User: The target is a cupin from Micrococcales: MIRPETVGPTLYTRPARSGPVDRFEPGDALVRTLIDTDRFEVGIWEALPGESFWVDEHELDEFQYVISGEATVVLPNDRTAMVARAGEVVYMPAGTAHQTMNRGAEPLRVLYCAPPNAIAT
The starting nanobody, numbered sequentially like the target, is: QVQLVESGGGLVQPGGSLRLSCAASGFTLNDYRMYWVRQAPGKGPEWLSHMTMDGLFTKYTDSVKGRFTISRDNAKNTLYLQMNSLKPDDTAVYYCVARRNVYSKRLYWGQGTQVTVSS

A model of the two together, with the target as the first chain:
């Protein structure tokens, strides 16, 4: 059994390589969830060369910090793309359709902060 | 093989109490955001309560706040819903539901357990 350092809404730490992972299809990026709150979610994307995340869009803002590797972020509605490298942050305002992919030669790791894991009712 | 199995439903008198259980297999409960949902005949689903994956945040819909309590036992990999002060309007099939993260489009549902509140 793995527990947070503390119980309740208090300070805690969590190793970035621990926690649950999710991958829907071969070729998709791996998502590792670290923090799950009612205000935001924080986790790690991991993508090998050629892997990608699916097109996503949220009603609240998201940002991504590139830990290592090189991220190509495609804006399908604008038919544009940008590249973010280790140490750079990408900001996605609410309502921005985006897809992050690894077109580089090295593994890509990205820290994300995104809207909470809520189900619309 | 992700599987959720609810139990603890049954017939109870108004004002009574029940504790529902949701046993998980094929995954660890505290790696998911967990929900309790109920559905009465001919009605849409009502999302009652959730617990974030680390257990630190819980939320309840107004109709059950103060009467129902979500909890879990990580050693038994089981989620609970303690239901007190039950009313006939609480009659429904109760489901637990799991979602991995904000990007997941897949929900894992249990089979449901019937709760009937009547004299």
């Amino acid at each position: 059994m793995i527990r947070p350092e503390t119980v309740g809404p208090t300070l805690y730490t969590r190793p970035a390589r621990s926690g649950p992972v999710d991958r829907f299809e071969p070729g998709d990026a791996l998502v590792r969830t670290l923090i799950d709150t009612d205000r935001f979610e924080v986790g790690i994307w991991e993508a090998l060369p050629g892997e990608s995340f699916w097109v996503d869009e949220h009603e609240l803002d998201e940002f991504q910090y590139v830990i290592s590797g090189e991220a190509t972020v495609v804006l399908p509605n604008d038919r544009t793309a940008m590249v973010a490298r280790a140490g750079e942050v990408v900001y996605m305002p609410a309502g921005t359709a985006h897809q992050t992919m690894n077109r580089g030669a090295e593994p890509l790791r990205v820290l994300y902060c995104a809207p909470p894991n809520a189900i619309a009712t | 093989q992700v599987q959720l199995v609810e139990s603890g439903g049954g017939l109870v008198q108004p004002g009574g109490s029940l504790r529902l259980s949701c046993a998980a297999s094929g995954f660890t409960l505290n790696d998911y955001r967990m929900y309790w949902v109920r559905q009465a005949p001919g009605k849409g689903p009502e999302w009652l309560s959730h617990m974030t994956m680390d257990g630190l945040f819980t939320k309840y819909t107004d109709s059950v706040k103060g009467r129902f309590t979500i909890s879990r036992d990580n050693a038994k990999n089981t989620l609970y819903l303690q239901m007190n002060s039950l009313k006939p309007d609480d009659t429904a099939v109760y489901y637990c539901v799991a979602r991995r993260n904000v990007y997941s489009k897949r929900l894992y549902w249990g089979q449901g357990t019937q709760v009937t509140v009547s004299s």

Expert: All structures and binding effects here are model predictions, so experiments might show something different.

User: Does Y35P+Y103L in the binder push affinity up or down?

Expert: Down, and sharply, by prediction. Framework-adjacent Y35, at the end of CDR1, hydrogen bonds to the target's N117 backbone. Y103 in CDR3 nestles among the target's W45, F53 and Y112 and hydrogen bonds to E62. Neither new side chain can make those bonds, though the variant's pose is too uncertain to say which loss matters. The starting design stays.

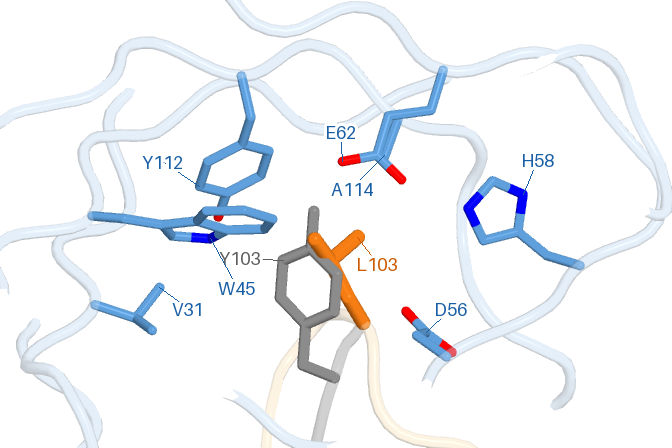
Y103L near target W45, E62 and Y112, with the old side chain gray, the new one orange and target residues blue. Throughout, dashed lines are the polar contacts of just the one model drawn; some don't hold up in repeat predictions, and the text doesn't count them.

User: Does R99H+R100E damage the interface?

Expert: No, predicted binding holds about level. In CDR3, H99 keeps a hydrogen bond to the target's N117 and packs against I119. E100 gives up arginine's bond to the target's V21 backbone and brings a like charge near D22, but gains contact with F24, which may compensate. Neither edit is kept.

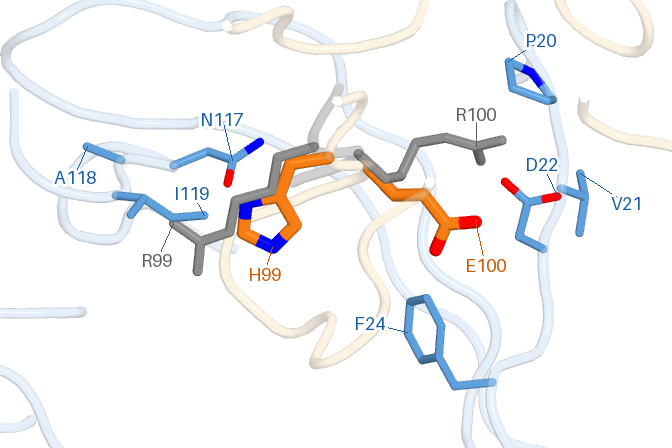
R99H+R100E near target D22, F24 and N117.

User: How would D31N+D54S change the interaction?

Expert: It is predicted to weaken it. D31 in CDR1 rests against the target's P20, and D54 in CDR2 hydrogen bonds to its Y12. Both edits remove a negative charge, but with no reliable pose the cause is unclear. The starting design remains.

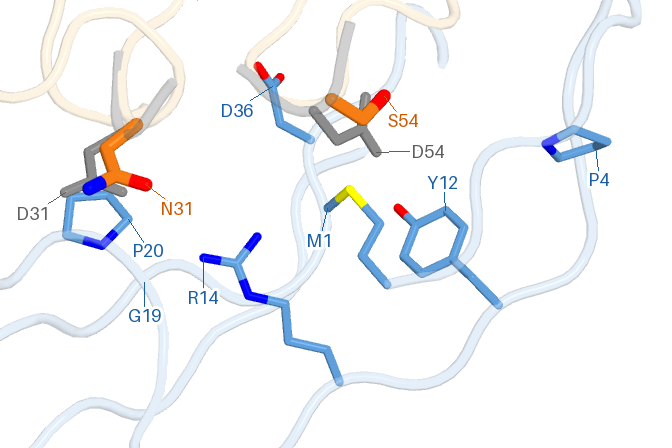
D31N+D54S near target Y12, R14 and P20.

User: Is D31S+R33V+F57G harmful or helpful?

Expert: Very harmful, the prediction suggests, so it is dropped. R33 in CDR1 forms salt bridges with the target's D36 and D38, which valine cannot do. Glycine also removes the CDR2 ring lying against the target's P9 and T37. The lost charge pairing is a plausible cause, but the edits are not separated and the binder cannot be placed with confidence.

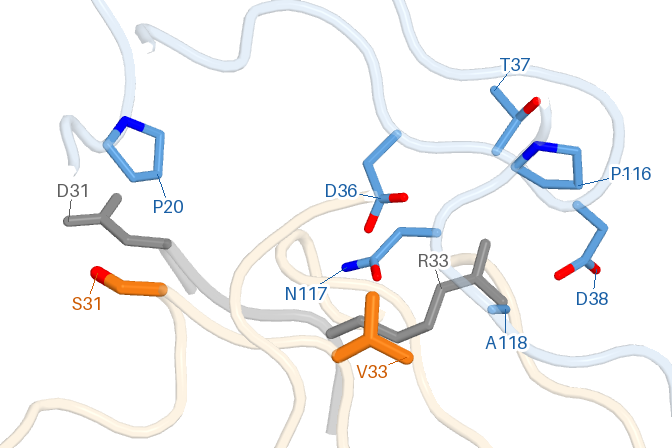
R33V and D31S near target P20, D36 and D38.

User: Which way does Y35F+L56V+N101Q+Y103Q move affinity?

Expert: Far down in the prediction, and it is set aside. Phenylalanine lacks the hydroxyl Y35 offers the target's N117, and glutamine lacks the ring Y103 fits among the target's aromatics. L56 leans on the target's Y12, while N101 only grazes the surface. No dependable pose emerges, and since positions 35 and 103 again change together, I can't separate them.

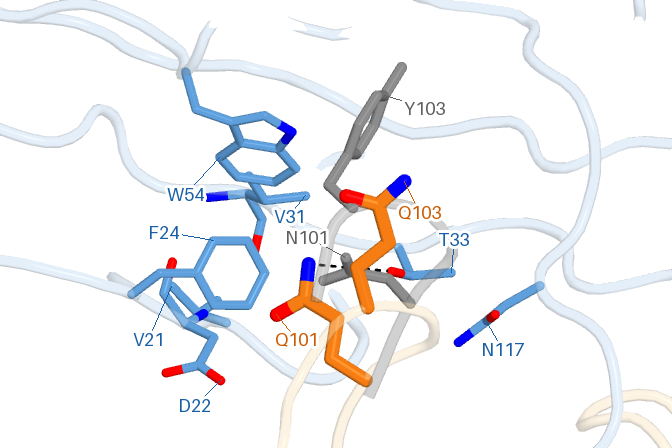
Y103Q and N101Q near target F24, W54 and N117.

User: Does T52K+D54Q+F57T+R99I hurt binding?

Expert: Yes, predicted binding suffers badly. T52 in CDR2 sits against the target's D36 and T37, where lysine may be too long despite its suitable charge. Isoleucine cannot supply R99's side-chain hydrogen bonds around the target's N117, and the contacts of binder D54 and F57 are at risk too. The new pose is unresolved, so the starting design stands.

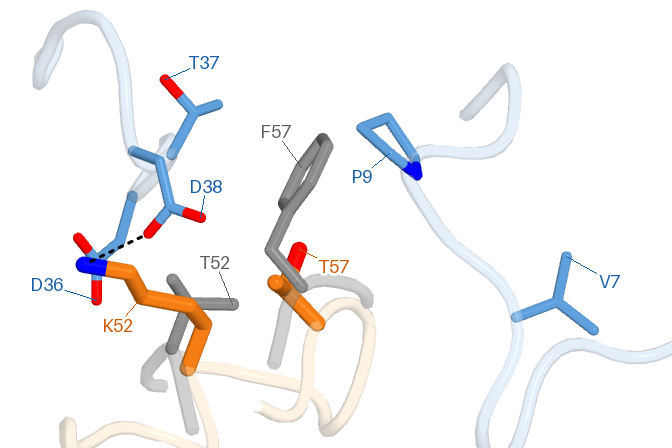
T52K and F57T near target P9, D36 and T37.

User: What would L56Y+R99L do to the interaction?

Expert: It would weaken it greatly, according to the model, and is discarded. Tyrosine adds bulk where L56 meets the target's Y12. Leucine, like isoleucine, leaves position 99 without a polar group for the target's N117. That shared loss is suggestive, though neither variant has a trustworthy pose.

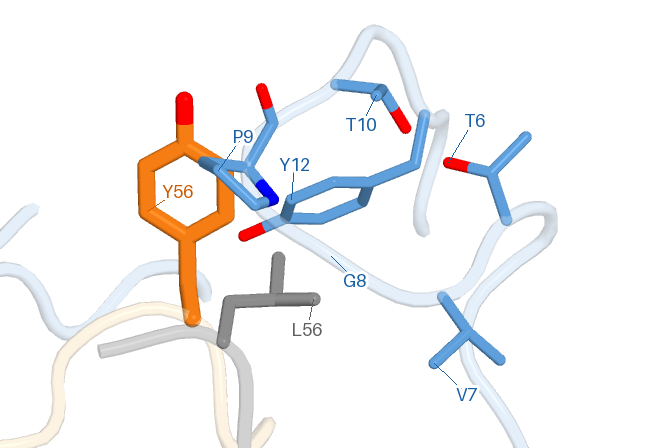
L56Y, laid onto the earlier design's pose, near target P9, T10 and Y12.

User: Does M53R+N101Y+S104L help or harm?

Expert: It harms predicted binding severely, so nothing carries forward. M53 in CDR2 packs against the target's P20, T33 and L34, and arginine would bring a positive charge close to the target's R14. Leucine removes S104's hydrogen bond to the target's D22, and tyrosine may crowd position 101. Without a firm pose, these remain guesses.

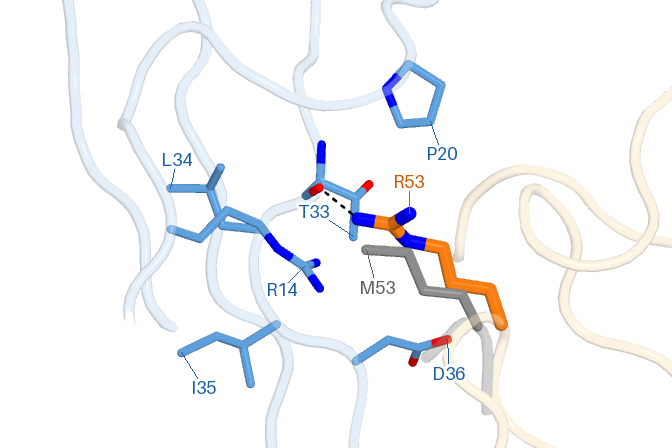
M53R near target R14, P20 and L34.

User: Does affinity rise or fall with T52L+L107F?

Expert: It is expected to fall. Both edits enlarge a residue already touching the target: T52 against D36 and T37, and CDR3's L107 against I119. Crowding is possible, but the model settles on no clear arrangement. The starting design is still the best design so far.

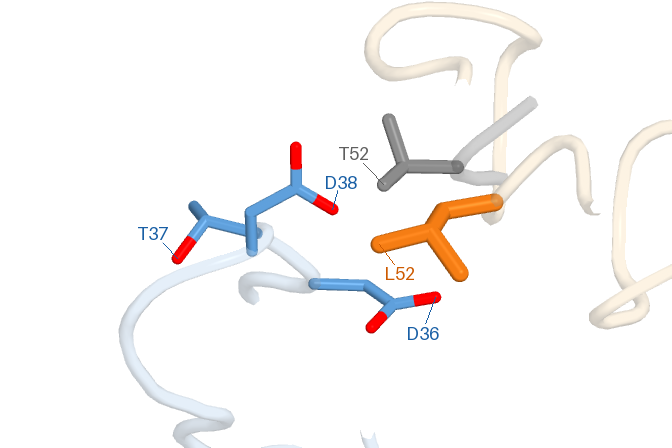
T52L near target D36, T37 and D38.

User: Is R33L+R100T+V102H+K105L damaging?

Expert: Yes, heavily, by prediction, and it is left behind. Leucine cannot reproduce R33's salt bridges to the target's D36 and D38. The CDR3 edits alter R100 beside the target's P20, V102 against E41 and P116, and the lightly engaged K105. The pose is uncertain, but replacing R33 again accompanies a large decline.

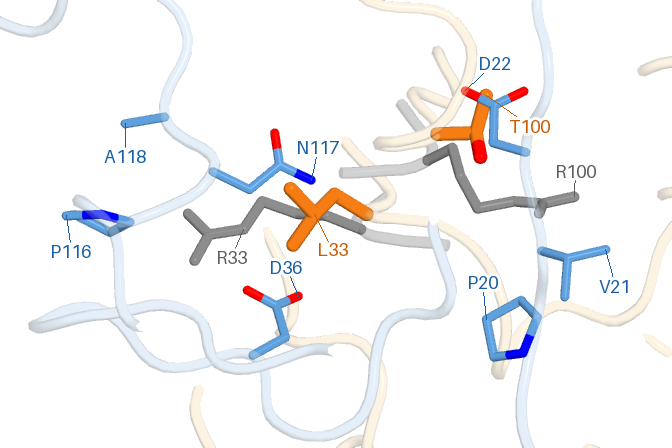
R33L and R100T, laid onto the earlier design's pose, near target D22, D36 and N117.

User: How does H50N+T52V+R99E+L107M affect the interaction?

Expert: The model expects a much weaker one, with no convincing pose. H50 in CDR2 hydrogen bonds to the target's D38, which shorter asparagine may not reach. Glutamate reverses the charge at 99, facing a generally acidic surface. T52V and L107M change size little, yet no edit can be singled out. None is kept.

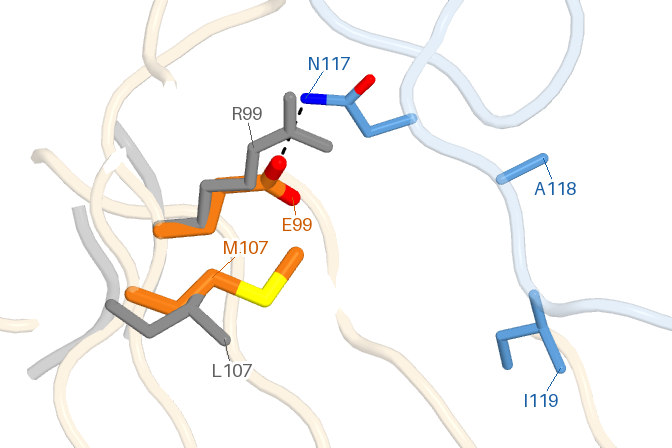
R99E and L107M near target N117, A118 and I119.

User: Is M53Y+L56N helpful or harmful?

Expert: Neither, apparently, as predicted binding is about unchanged. Y53 keeps much of methionine's packing and adds hydrogen bonds to the target's R14 and the L34 backbone. Meanwhile N56 loses leucine's contact with the target's Y12, and binder D54 trades Y12 for a salt bridge with R14. Gains and losses seem to cancel, and the starting design stays.

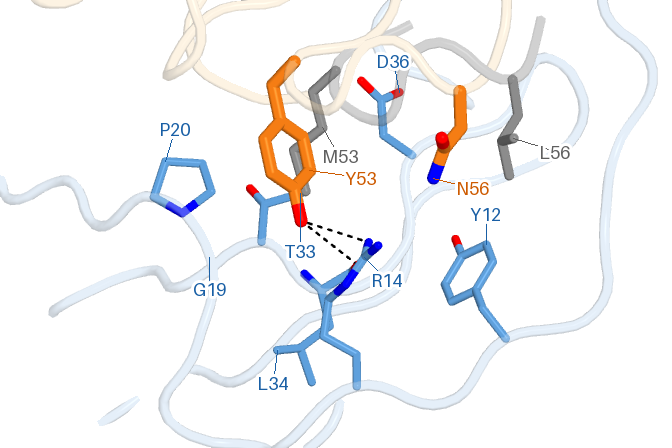
M53Y+L56N near target Y12, R14 and L34.

User: Does T52H+F57H+L107F raise or lower affinity?

Expert: It lowers predicted affinity and is not adopted. Histidine puts a ring where the small T52 meets the target's D36, and a more polar ring where F57 meets P9. The placement is doubtful, but as with T52L+L107F, added bulk at 52 or 107 could be responsible.

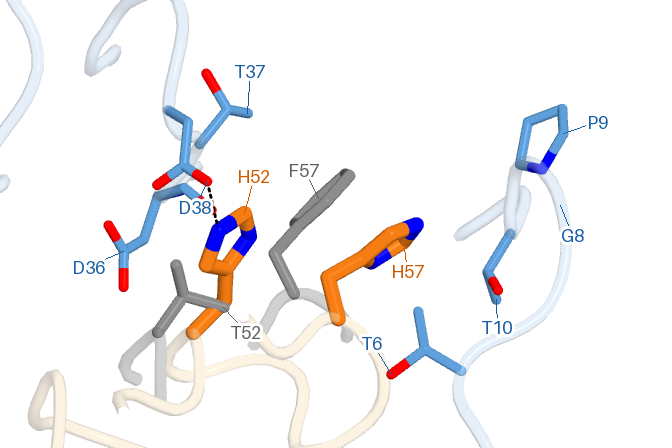
T52H and F57H near target P9, D36 and T37.

User: Does D54W+N101S+V102Y damage the interface?

Expert: No, it likely benefits binding, by prediction. Y102 keeps valine's backbone bond to the target's E41, while reaching H58, A114 and P115 and hydrogen bonding to D56. S101 bonds to the target's E41, which asparagine only brushed. The binder's W54 gives up the bond to target Y12 to pack against P4 and R14. The pose shifts, and binder Y103 gains a bond to the target's Q64. Fuller filling of this polar, aromatic pocket may explain the gain, though the edits share the credit. This becomes the best design so far.

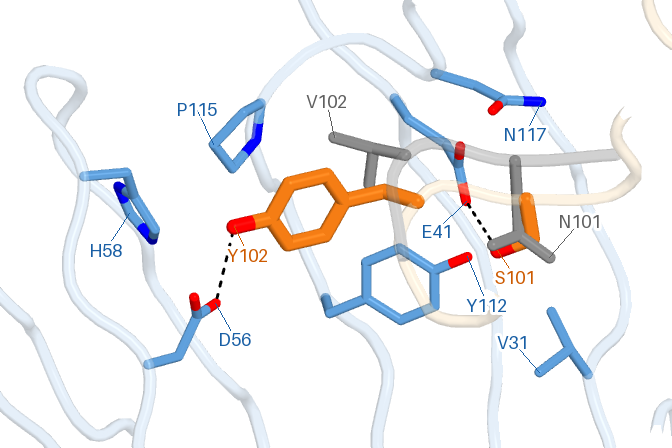
V102Y and N101S near target E41, D56 and H58.

User: How would Y35E+H50D change that design's interaction?

Expert: It would weaken it, in the model. E35 bonds to the target's I119 backbone instead of N117. D50 loses histidine's bond to the target's D38, and binder R33 loses its salt bridge to the same residue. Extra negative charge probably suits this acidic patch poorly. Both edits are dropped.

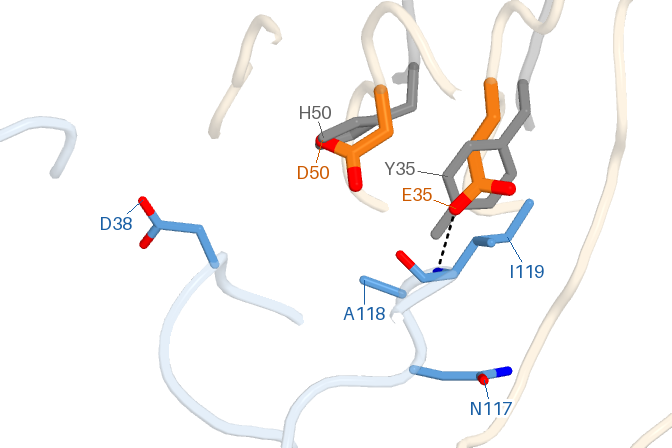
Y35E+H50D near target D38, N117 and I119.

User: Is Y35S+S101P+Y102K+Y108D harmful or helpful?

Expert: Harmful, the prediction indicates. S35 loses the bond to the target's N117 and scarcely reaches I119. P101 lacks serine's bond to the target's E41, and K102 packs against E41 and Y112 but loses tyrosine's bond to D56. Position 108 goes from faint contact to nothing steady. The pose moves, and the lost hydroxyls may explain the decline. The best design so far is unchanged.

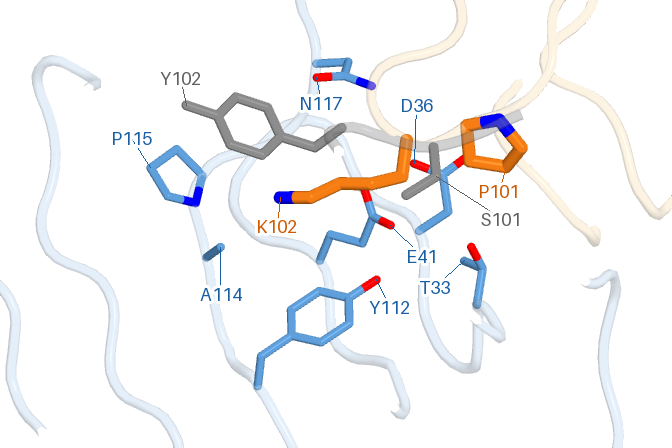
Y102K and S101P near target E41, Y112 and N117.

User: Does R99K+K105R push affinity up or down?

Expert: Up, by prediction. Both CDR3 edits preserve positive charge. K99 retains its hydrogen bonds to the target's N117 while losing one to the A118 backbone, and R105 packs against the target's W54 just as lysine does. These contacts don't explain the gain, but the variant becomes the best design so far.

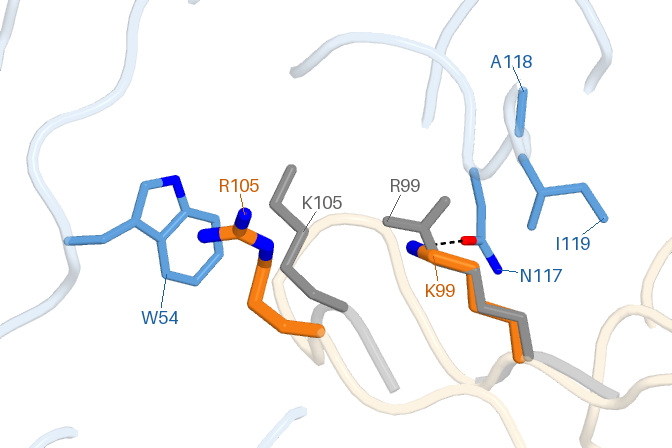
R99K+K105R near target W54, N117 and A118.

User: Does T52V+G55T+F57R+L107V impair binding?

Expert: No, predicted binding improves. V52 stays against the target's D36, and T55 reaches Y12, where glycine has no steady contact. R57 and V107 touch the target less than their predecessors. The pose shifts, costing binder H50 its bond to target D38 but giving binder D31 salt bridges with the target's R14 and R32. The benefit may come from that repositioning more than any one side chain. All these edits carry forward.

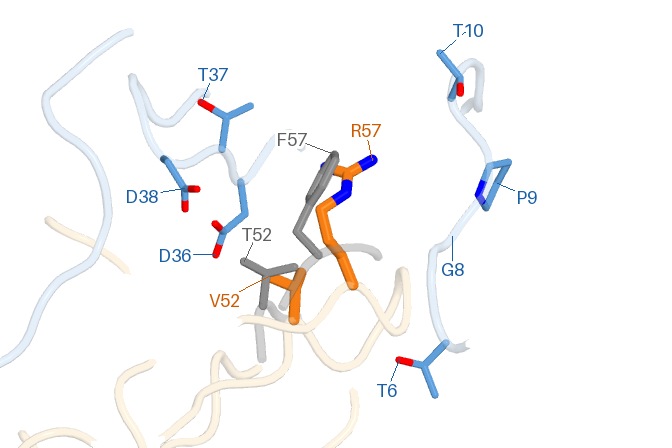
F57R and T52V near target G8, P9 and D36.

User: What does W54D+L56Y+S101N+Y102I do to the interaction?

Expert: It is predicted to weaken it greatly. The binder's D54 forms a salt bridge with the target's R14, and Y56 packs against Y12. However, N101 loses serine's bonds to the target's E41 and Y112, and I102 loses the bond to D56 and packing against A114 and P115. The pose shifts and binder D31's salt bridges disappear. This largely undoes D54W+N101S+V102Y, supporting that group's value, and is not kept.

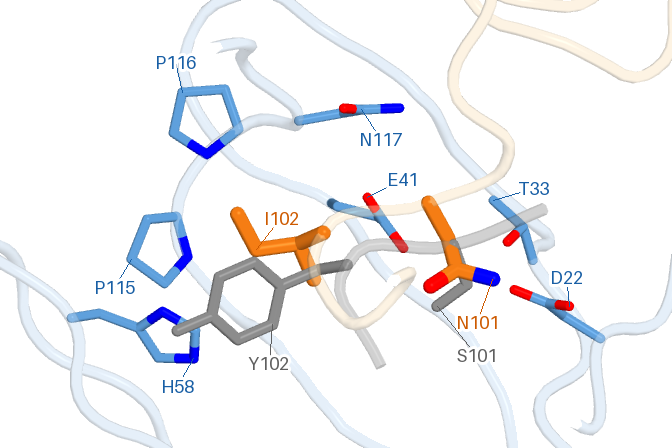
Y102I and S101N near target E41, H58 and P115.

User: Which design is best overall, and what does this target want?

Expert: The best carries T52V+D54W+G55T+F57R+R99K+N101S+V102Y+K105R+L107V. It is predicted to bind far better than the start, with a confidently modelled interface: QVQLVESGGGLVQPGGSLRLSCAASGFTLNDYRMYWVRQAPGKGPEWLSHMVMWTLRTKYTDSVKGRFTISRDNAKNTLYLQMNSLKPDDTAVYYCVAKRSYYSRRVYWGQGTQVTVSS

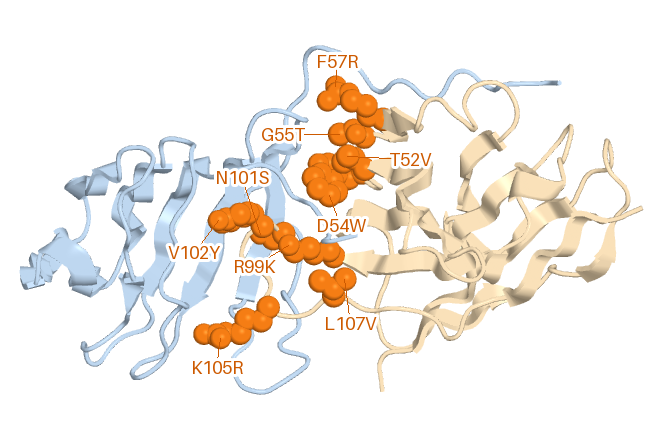
The whole final complex, with the target pale blue, the binder pale orange and side chains that differ from the start as orange spheres.

The predictions favor a CDR3 that combines aromatic packing with hydrogen bonds. Binder Y103 sits among the target's W45, F53 and Y112 and bonds to E62 and Q64. Beside it, Y102 reaches the target's D56, and a small serine at 101 bonds to E41.

At the target's N117 to I119 loop, they favor tyrosine at binder position 35 and a hydrogen bond donor at 99, with lysine in the best design. Charges pair up around this: binder R33, K59 and R106 meet the target's D36, D38 and E25/D28 respectively, while binder D31 meets R14 and R32. In CDR2, they favor a compact residue at 52, tryptophan at 54 against the target's R14, and threonine at 55 against Y12.

The predictions argue against replacing the binder's R33, Y35 or Y103, putting aliphatic or acidic side chains at 99, adding bulk at 52 or 107, and placing acids near the target's D38. Every variant combines edits, so these preferences are inferences about groups of changes.